# Side-chain swaps in a nanobody against an anti-sigma factor antagonist

The target is an anti-sigma factor antagonist from a Solirubrobacterales bacterium: MQSNFAVETHITGGVVRLALSGELDLVSTPALERAMDELTPEVELIIIDLRAVEFMDSTGLHGVLRAQQRAHDSSQRFALIRGGDQVQRLFELTGVAEGLTIVDSPGELVEAHGTSWRQAETET

The starting binder is a nanobody of 122 residues: QVQLQESGGGLVQAGGSLRLSCAASGTTFSIFLSGWYRQAPGKEREFVATIFSDGITNYADSVKGRFTISRDNAKNTVYLQMNSLKPEDTAVYYCAVFVVTGSRRRTLKPYWGQGTQVTVSS

Structure prediction before any mutation:
Amino acid sequence: MQSNFAVETHITGGVVRLALSGELDLVSTPALERAMDELTPEVELIIIDLRAVEFMDSTGLHGVLRAQQRAHDSSQRFALIRGGDQVQRLFELTGVAEGLTIVDSPGELVEAHGTSWRQAETET
Amino acid sequence: QVQLQESGGGLVQAGGSLRLSCAASGTTFSIFLSGWYRQAPGKEREFVATIFSDGITNYADSVKGRFTISRDNAKNTVYLQMNSLKPEDTAVYYCAVFVVTGSRRRTLKPYWGQGTQVTVSS
């Protein structure tokens, strides 16, 4: 049995990007939850970067939804960077895309509340 | 196997209400979510509302505040309460349930109802 799942944490100001890679499933979802547990209250925007996620099942989906709820309960903003076709089809089929902020790239996270790590570098 | 029986569609004037029901039979305890989808003539099927086994709900922006999804676990039935109906809500409404399959990869297998027509006249 071999796992290839990883979470890489990237912090810029009040913005944290959790870059996920591999398969998000029953075995690996706890790693996402541990990464969320390690975030401090000063975080203003949490970005789950799904670009390197190769597969997501129902357990992984539920883990993403719990992370969103947790962020909202803490008055933290929550966004996703769009994953591949399999992940996208899962989000569309279940309808969760309508309740999530999903963008195609980090540069699209230009919002009044806070700045993405890329947006903060370009605005005064 | 899961069989779905939809009911509650019909003709209603704009501003009116309908309640759709979808009773599931043959199911186990493995239903992950249930939902309603709709297809208007000449358009692709679109998401309307879903409800997860833990109670999380999701709505299309076009129906938020007007439609409410709910379930009765004792009857294995999911409902869509549709209020303040508009002509653009006219469509065939499909119920779906999604059952978890597999042991390591817990994937979703959809089961679809036959659809029920909702027609909203102006």

The site combines helical target residues, including Ser58, His62, Leu65, Leu93, Thr94 and Val96, with loop residues Glu23, Phe55 and Asp57. The nanobody's CDR1 and CDR2 loops lie around His62, Thr94 and Val96, its CDR3 reaches the loop residues, Ser58 and Leu93, and its framework meets the stretch from Leu93 to Glu98.

Every complex here is a computed model, and every binding outcome is a prediction, not a measurement. Each variant is made from, and compared with, the best design so far, called the template. Swaps are always in the binder, and numbering is sequential along each chain, following no antibody scheme.

## p.Phe98Gly

Does binding go down after p.Phe98Gly? Yes, it is predicted to go down. In CDR3, Phe98 rests against the target's Leu93, whereas glycine has no side chain and makes no lasting contact. The binder's Arg104 gains a salt bridge to target Asp25, but this apparently cannot make up for the lost hydrophobic contact. Phe98 stays.

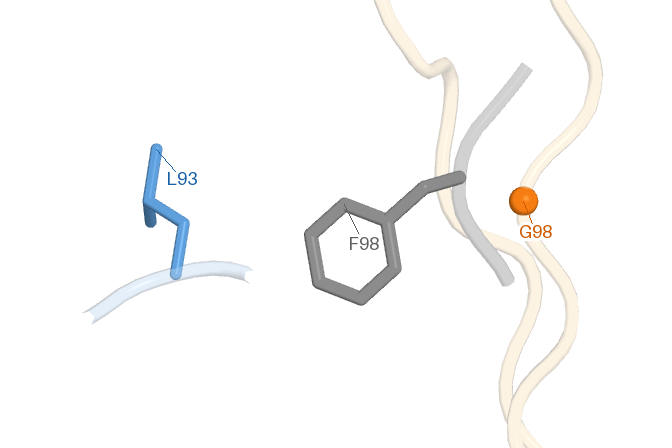
The p.Phe98Gly swap beside target Leu93, with the old side chain in gray, the new residue in orange and the target in blue. Dashes in these pictures mark polar contacts in a single prediction; the text follows the consensus of the predictions, so the two can differ.

## p.Arg106Ala

Is it true that p.Arg106Ala and the template bind about equally? No, the variant is predicted to bind far worse. Arg106 in CDR3 hydrogen-bonds through its backbone to the target's Asp57 and Ser58. Alanine has the same backbone atoms, yet the variant cannot be placed reliably on the target. The arginine side chain may help hold the loop in shape, and it is retained.

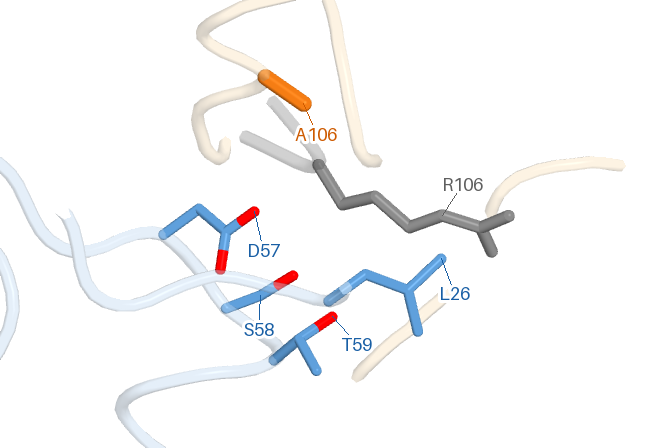
The p.Arg106Ala swap near target Leu26, Asp57, Ser58 and Thr59.

## p.Arg106Phe

Would p.Arg106Phe lose grip on the target? Yes, its predicted grip loosens greatly, and the swap is dropped. Phenylalanine keeps the backbone hydrogen bonds and adds contact with target Leu26 and Thr59, so the contacts do not explain the loss. Taken with the alanine result, it suggests that arginine's charge or shape matters in a way that bulk cannot replace.

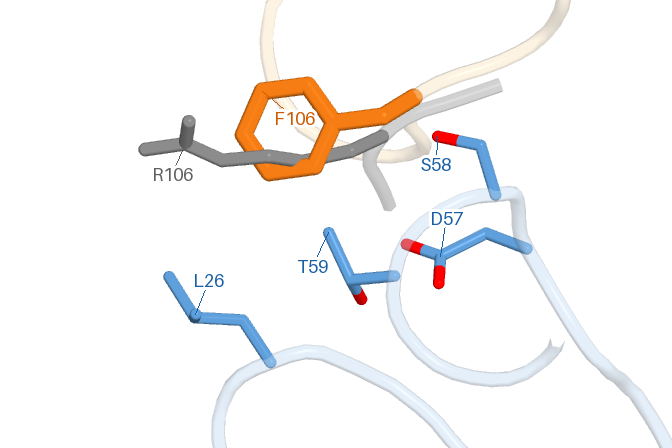
The p.Arg106Phe swap near target Leu26, Asp57, Ser58 and Thr59.

## p.Thr50Ile

Is p.Thr50Ile expected to keep, gain or lose binding? It is expected to gain, and it becomes the template. Thr50 in CDR2 hydrogen-bonds to the backbone of target Thr94. Isoleucine gives up that bond and leans on target Val96, while the binder's Asn58 gains contact with target Leu65 and Gly99 and a hydrogen bond to the Val96 backbone. A nonpolar side chain probably suits this hydrophobic spot better and helps seat CDR2.

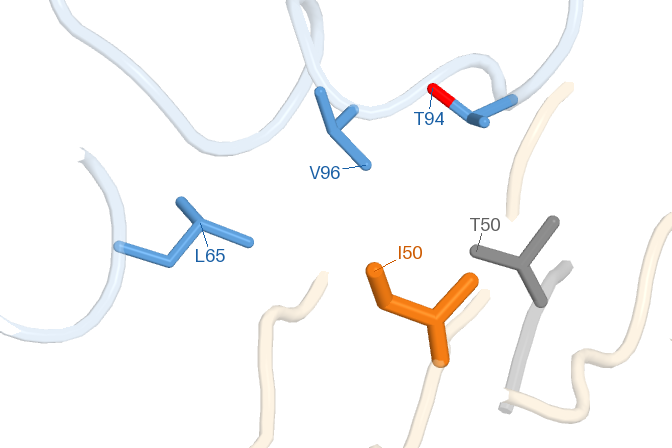
The p.Thr50Ile swap with target Leu65, Thr94 and Val96.

## p.Tyr59Gly/p.Phe98Gly/p.Arg104Glu

After p.Tyr59Gly/p.Phe98Gly/p.Arg104Glu, does binding fall? Yes, predicted binding falls sharply, so the template stands. Tyr59 in CDR2 grazes target Glu98 and Gly99, while in CDR3 Phe98 covers target Leu93 and Thr94 and Arg104 pairs with target Asp25. None of the replacements holds a contact. The binder shifts, and its Asn58 loses its links to target Gln68, Val96 and Gly99. Glycine at 98 is already unfavorable alone, and Asp25 may repel the new glutamate, but the shares cannot be separated.

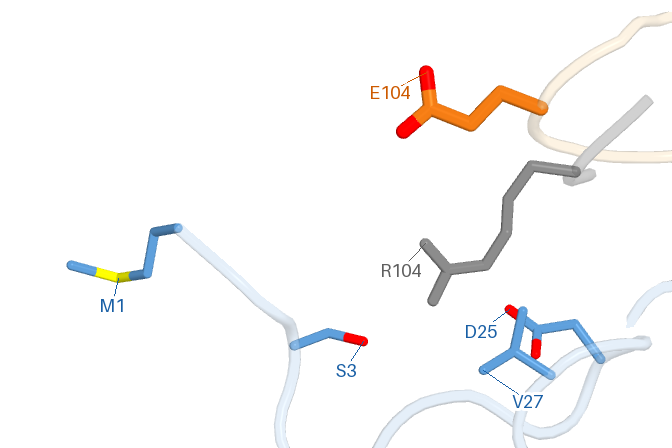
The p.Arg104Glu swap near target Met1, Ser3, Asp25 and Val27.

## p.Tyr59Ser

Do p.Tyr59Ser and the template bind about equally? Yes, they are predicted to be about equal, and the template is kept. Serine, like tyrosine, only brushes target Glu98 and Gly99. The neighboring binder residue Asn58 trades a hydrogen bond to the backbone of target Val96 for one to Gly99. The ring at 59 seems to contribute little.

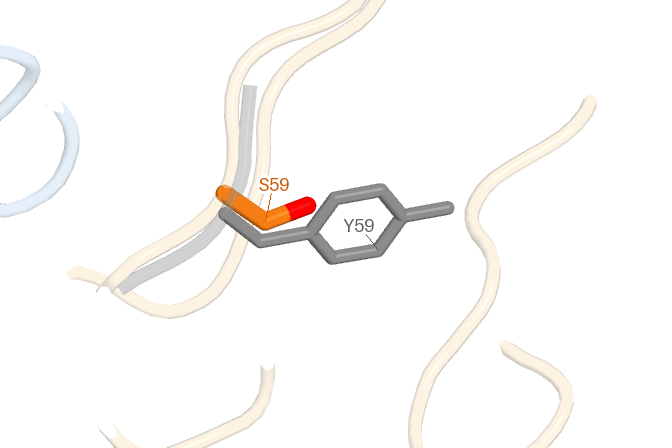
The p.Tyr59Ser swap, with no target residue close enough to draw.

## p.Phe32Trp/p.Lys109Asn

If p.Phe32Trp/p.Lys109Asn were made, would its grip loosen? No, its modelled grip stays about the same, and neither swap is adopted. Phe32 in CDR1 touches target Ser58 and His62, but tryptophan finds no stable contact here. Position 109 in CDR3 has none before or after. The binder's Ile56 gains contact with target His62 as its Asn58 loses a hydrogen bond to target Gln68, so gains and losses may cancel.

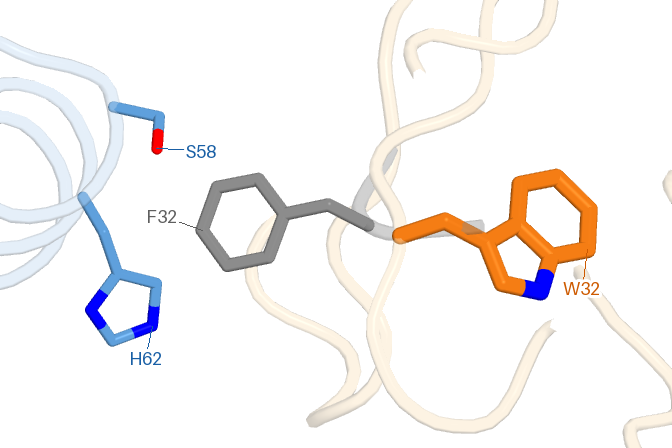
The p.Phe32Trp swap beside target Ser58 and His62.

## p.Phe52Tyr/p.Arg105Glu/p.Pro110Tyr

Should p.Phe52Tyr/p.Arg105Glu/p.Pro110Tyr keep, gain or lose binding? It is predicted to lose a great deal, and is set aside. In the template, Phe52 of CDR2 lies against target His62 and Leu65. In CDR3, Arg105 pairs with target Glu23 and touches Phe55, and Pro110 meets target Leu93. The variant has no dependable docked arrangement. Repulsion between the new glutamate and Glu23 is plausible, as is crowding by either tyrosine, but no swap is isolated.

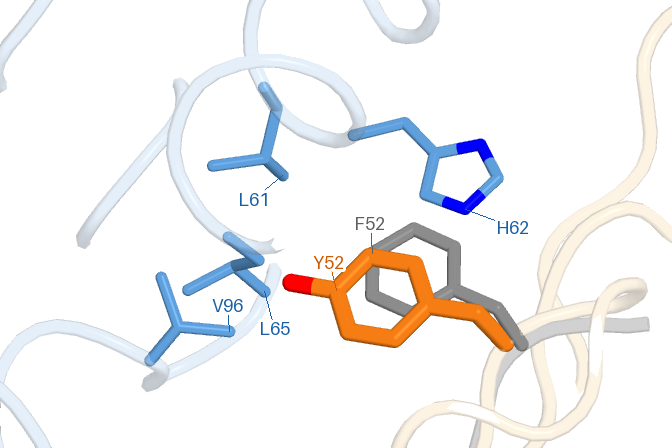
The p.Phe52Tyr swap, laid onto the template's pose, with target Leu61, His62, Leu65 and Val96.

## p.Arg104Tyr

Does p.Arg104Tyr bring binding down? No, predicted binding stays level, and the template is unchanged. The CDR3 salt bridge to target Asp25 gives way to contact between tyrosine and target Met1. That bridge appears to be replaceable.

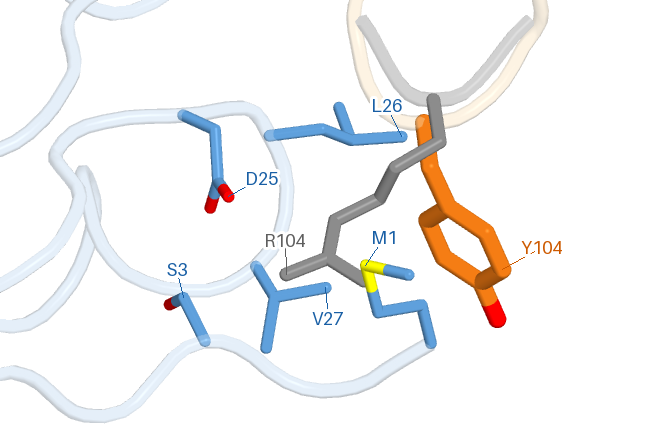
The p.Arg104Tyr swap near target Met1, Ser3, Asp25, Leu26 and Val27.

## p.Phe52Asp/p.Phe98Trp/p.Arg104Tyr

Is p.Phe52Asp/p.Phe98Trp/p.Arg104Tyr about equal to the template? No, it is predicted to bind far worse, and is discarded. No trustworthy placement emerges to show what replaces the contacts with target His62, Leu65, Leu93, Thr94 and Asp25. Since p.Arg104Tyr is neutral alone, suspicion falls on the other swaps: aspartate brings a charge toward target Leu65, and tryptophan may be too large beside target Leu93.

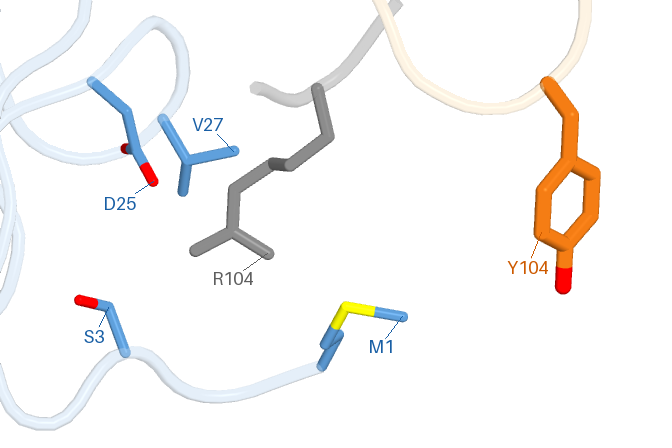
The p.Arg104Tyr swap, laid onto the template's pose, near target Met1, Ser3, Asp25 and Val27.

## p.Phe32Trp/p.Thr107Asp

Would p.Phe32Trp/p.Thr107Asp lose hold of the target? No, its predicted grip tightens, and it becomes the template. Thr107 in CDR3 only skims target Phe55 and Asp57, whereas aspartate forms a salt bridge with target Arg89. At binder position 32, tryptophan keeps the contact with target His62 but not Ser58.

Elsewhere, binder Ile56 reaches His62, binder Asn58 moves its hydrogen bond from target Val96 to Gly99, and binder Asp61 bonds backbone to backbone with target Glu98. Binder Arg104 loses its salt bridge. The earlier Trp32 variant is level with its template, which points toward the new charge pair, though neither swap is tested alone.

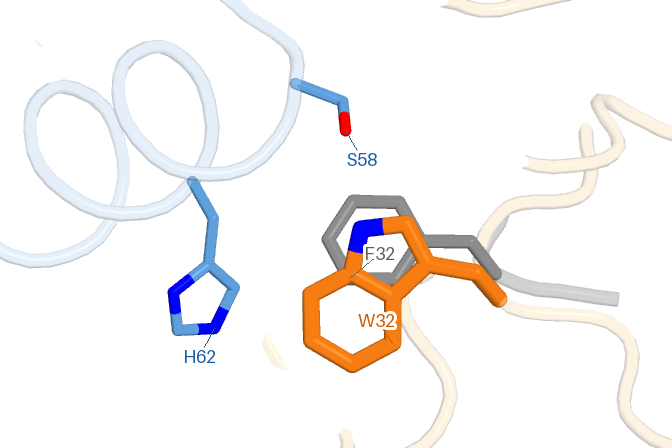
The p.Phe32Trp swap with target Ser58 and His62.

## p.Ser53Arg/p.Tyr59His/p.Arg104Tyr

Is p.Ser53Arg/p.Tyr59His/p.Arg104Tyr likely to keep, gain or lose binding? The prediction is a gain, and all three swaps enter the template. Their own contacts do not explain it. In CDR2, position 53 still has no lasting contact and His59 brushes target Glu98 and Gly99 as tyrosine does. In CDR3, Tyr104 lacks the arginine's contact with target Met1.

The benefit may be indirect. Binder Trp32 gains a hydrogen bond to target Ser58, and binder Phe52 exchanges target Leu65 for Leu61. The binder's Arg106 takes up target Phe55 as its Arg105 releases both Phe55 and Glu23.

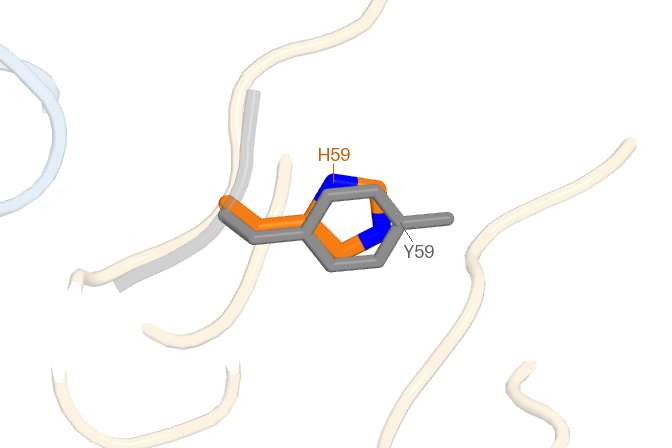
The p.Tyr59His swap, with no target residue near enough to show.

## p.Phe98Leu

Does binding drop after p.Phe98Leu? Yes, it is predicted to drop steeply, so Phe98 remains. The ring covers target Leu93 and Thr94, and with leucine the binder finds no convincing position. Given the loss with glycine too, this spot seems to need the size and flat shape of phenylalanine as well as its hydrophobicity.

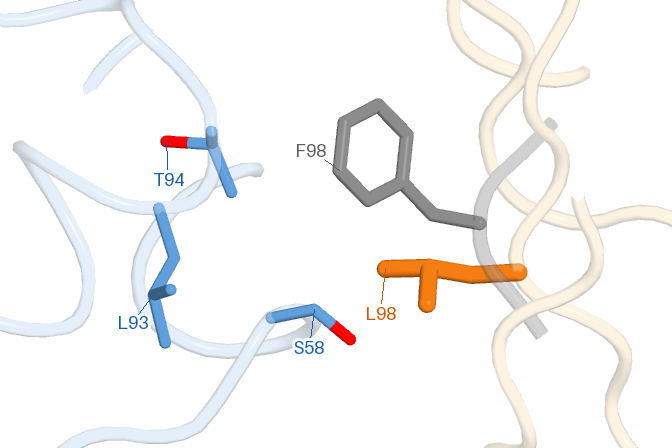
The p.Phe98Leu swap with target Ser58, Leu93 and Thr94.

## p.Asp54Thr/p.Leu108Phe

Is it fair to say that p.Asp54Thr/p.Leu108Phe matches the template? No, its computed binding is far worse, and it is not kept. In CDR2, threonine preserves the aspartate's hydrogen bond and contact with target His62. In CDR3, Leu108 fits against target Ser58 and Leu93, but phenylalanine meets target Phe55 instead. The binder moves, its Trp32 loses the Ser58 bond, and its framework Tyr37 switches from the backbone of target Thr94 to that of Leu93. Bulk at 108 is the likelier cause, although it is not isolated.

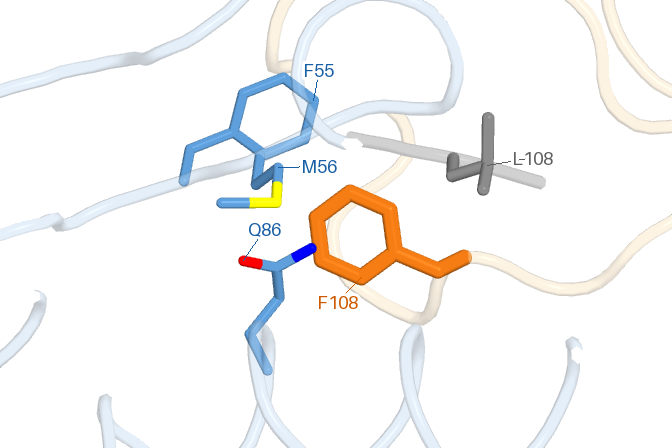
The p.Leu108Phe swap, with the old binder laid onto the new pose, near target Phe55, Met56 and Gln86.

## p.Leu33Val/p.Leu108Ser

Would the grip weaken with p.Leu33Val/p.Leu108Ser? Yes, the modelled grip weakens greatly, and the template stands. Position 33 in CDR1 trades a faint contact with target Thr94 for one with Ser58. Serine at 108 leaves target Ser58 and Leu93 and hydrogen-bonds to target Gln86. The binder shifts again, with the same bond changes at its Trp32 and Tyr37. This recurrence suggests that Leu108 helps set the binder's position, though both variants carry a second swap.

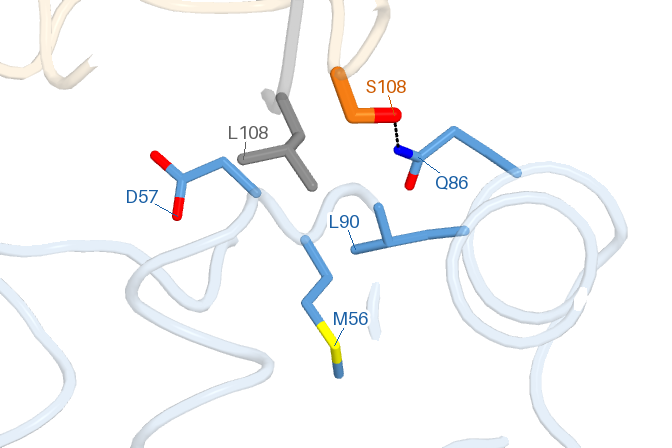
The p.Leu108Ser swap, with the old binder laid onto the new pose, near target Met56, Asp57, Gln86 and Leu90.

## p.Asn58Asp/p.Arg105Ile

Will p.Asn58Asp/p.Arg105Ile keep, gain or lose binding? It is expected to lose heavily, and is rejected. Asn58 in CDR2 touches target Leu65 and Gly99 and hydrogen-bonds to Gln68 and the Gly99 backbone, while Arg105 in CDR3 now only grazes target Asp57. The variant yields no reliable complex. Aspartate adds a charge and lacks asparagine's side-chain hydrogen-bond donor, which could explain the loss, but isoleucine at 105 may also contribute.

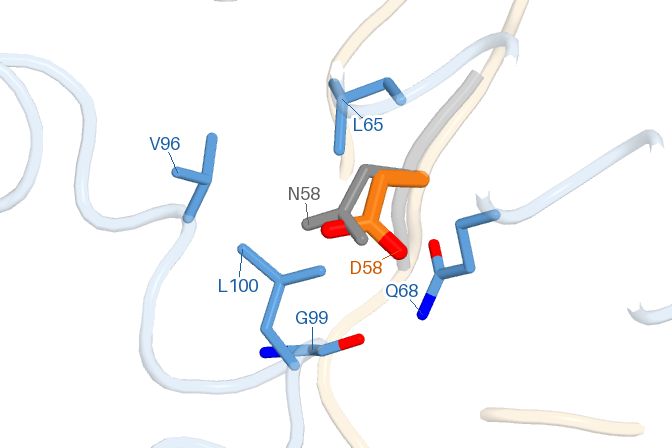
The p.Asn58Asp swap, laid onto the template's pose, with target Leu65, Gln68, Val96, Gly99 and Leu100.

## Which design comes out best?

The best carries p.Phe32Trp/p.Thr50Ile/p.Ser53Arg/p.Tyr59His/p.Arg104Tyr/p.Thr107Asp. It is predicted to bind far better than the start, and its interface is modelled with confidence.

Its sequence is: QVQLQESGGGLVQAGGSLRLSCAASGTTFSIWLSGWYRQAPGKEREFVAIIFRDGITNHADSVKGRFTISRDNAKNTVYLQMNSLKPEDTAVYYCAVFVVTGSYRRDLKPYWGQGTQVTVSS

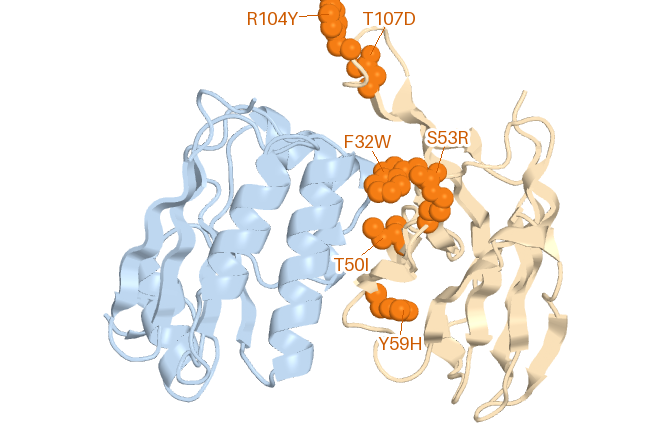
The final complex, with the target in pale blue, the binder in pale orange and the side chains that differ from the start as orange spheres.

## What does this target want from a binder?

The predictions favor closely fitted nonpolar side chains over the target's helices. Binder Phe98, Leu108 and Pro110 surround target Leu93, binder Phe47 and Ile50 cover target Val96, and binder Trp32, Phe52 and Ile56 gather around target His62.

They also favor hydrogen bonds around those patches, from binder Trp32, Tyr37, Asp54 and Asn58 to target Ser58, Thr94, His62 and Gln68, respectively. Arginine is preferred at binder position 106, where it ends up paired with target Glu23 and against Phe55. Aspartate at 107 arrives with an improvement, although its bridge to target Arg89 is not among the final contacts. Binder positions 59 and 104 tolerate some variety.

The predictions argue most directly against glycine or leucine at binder position 98 and alanine or phenylalanine at 106. With less certainty, because the swaps come in groups, they argue against replacing Leu108 and against acidic side chains at 52, 58 or 105.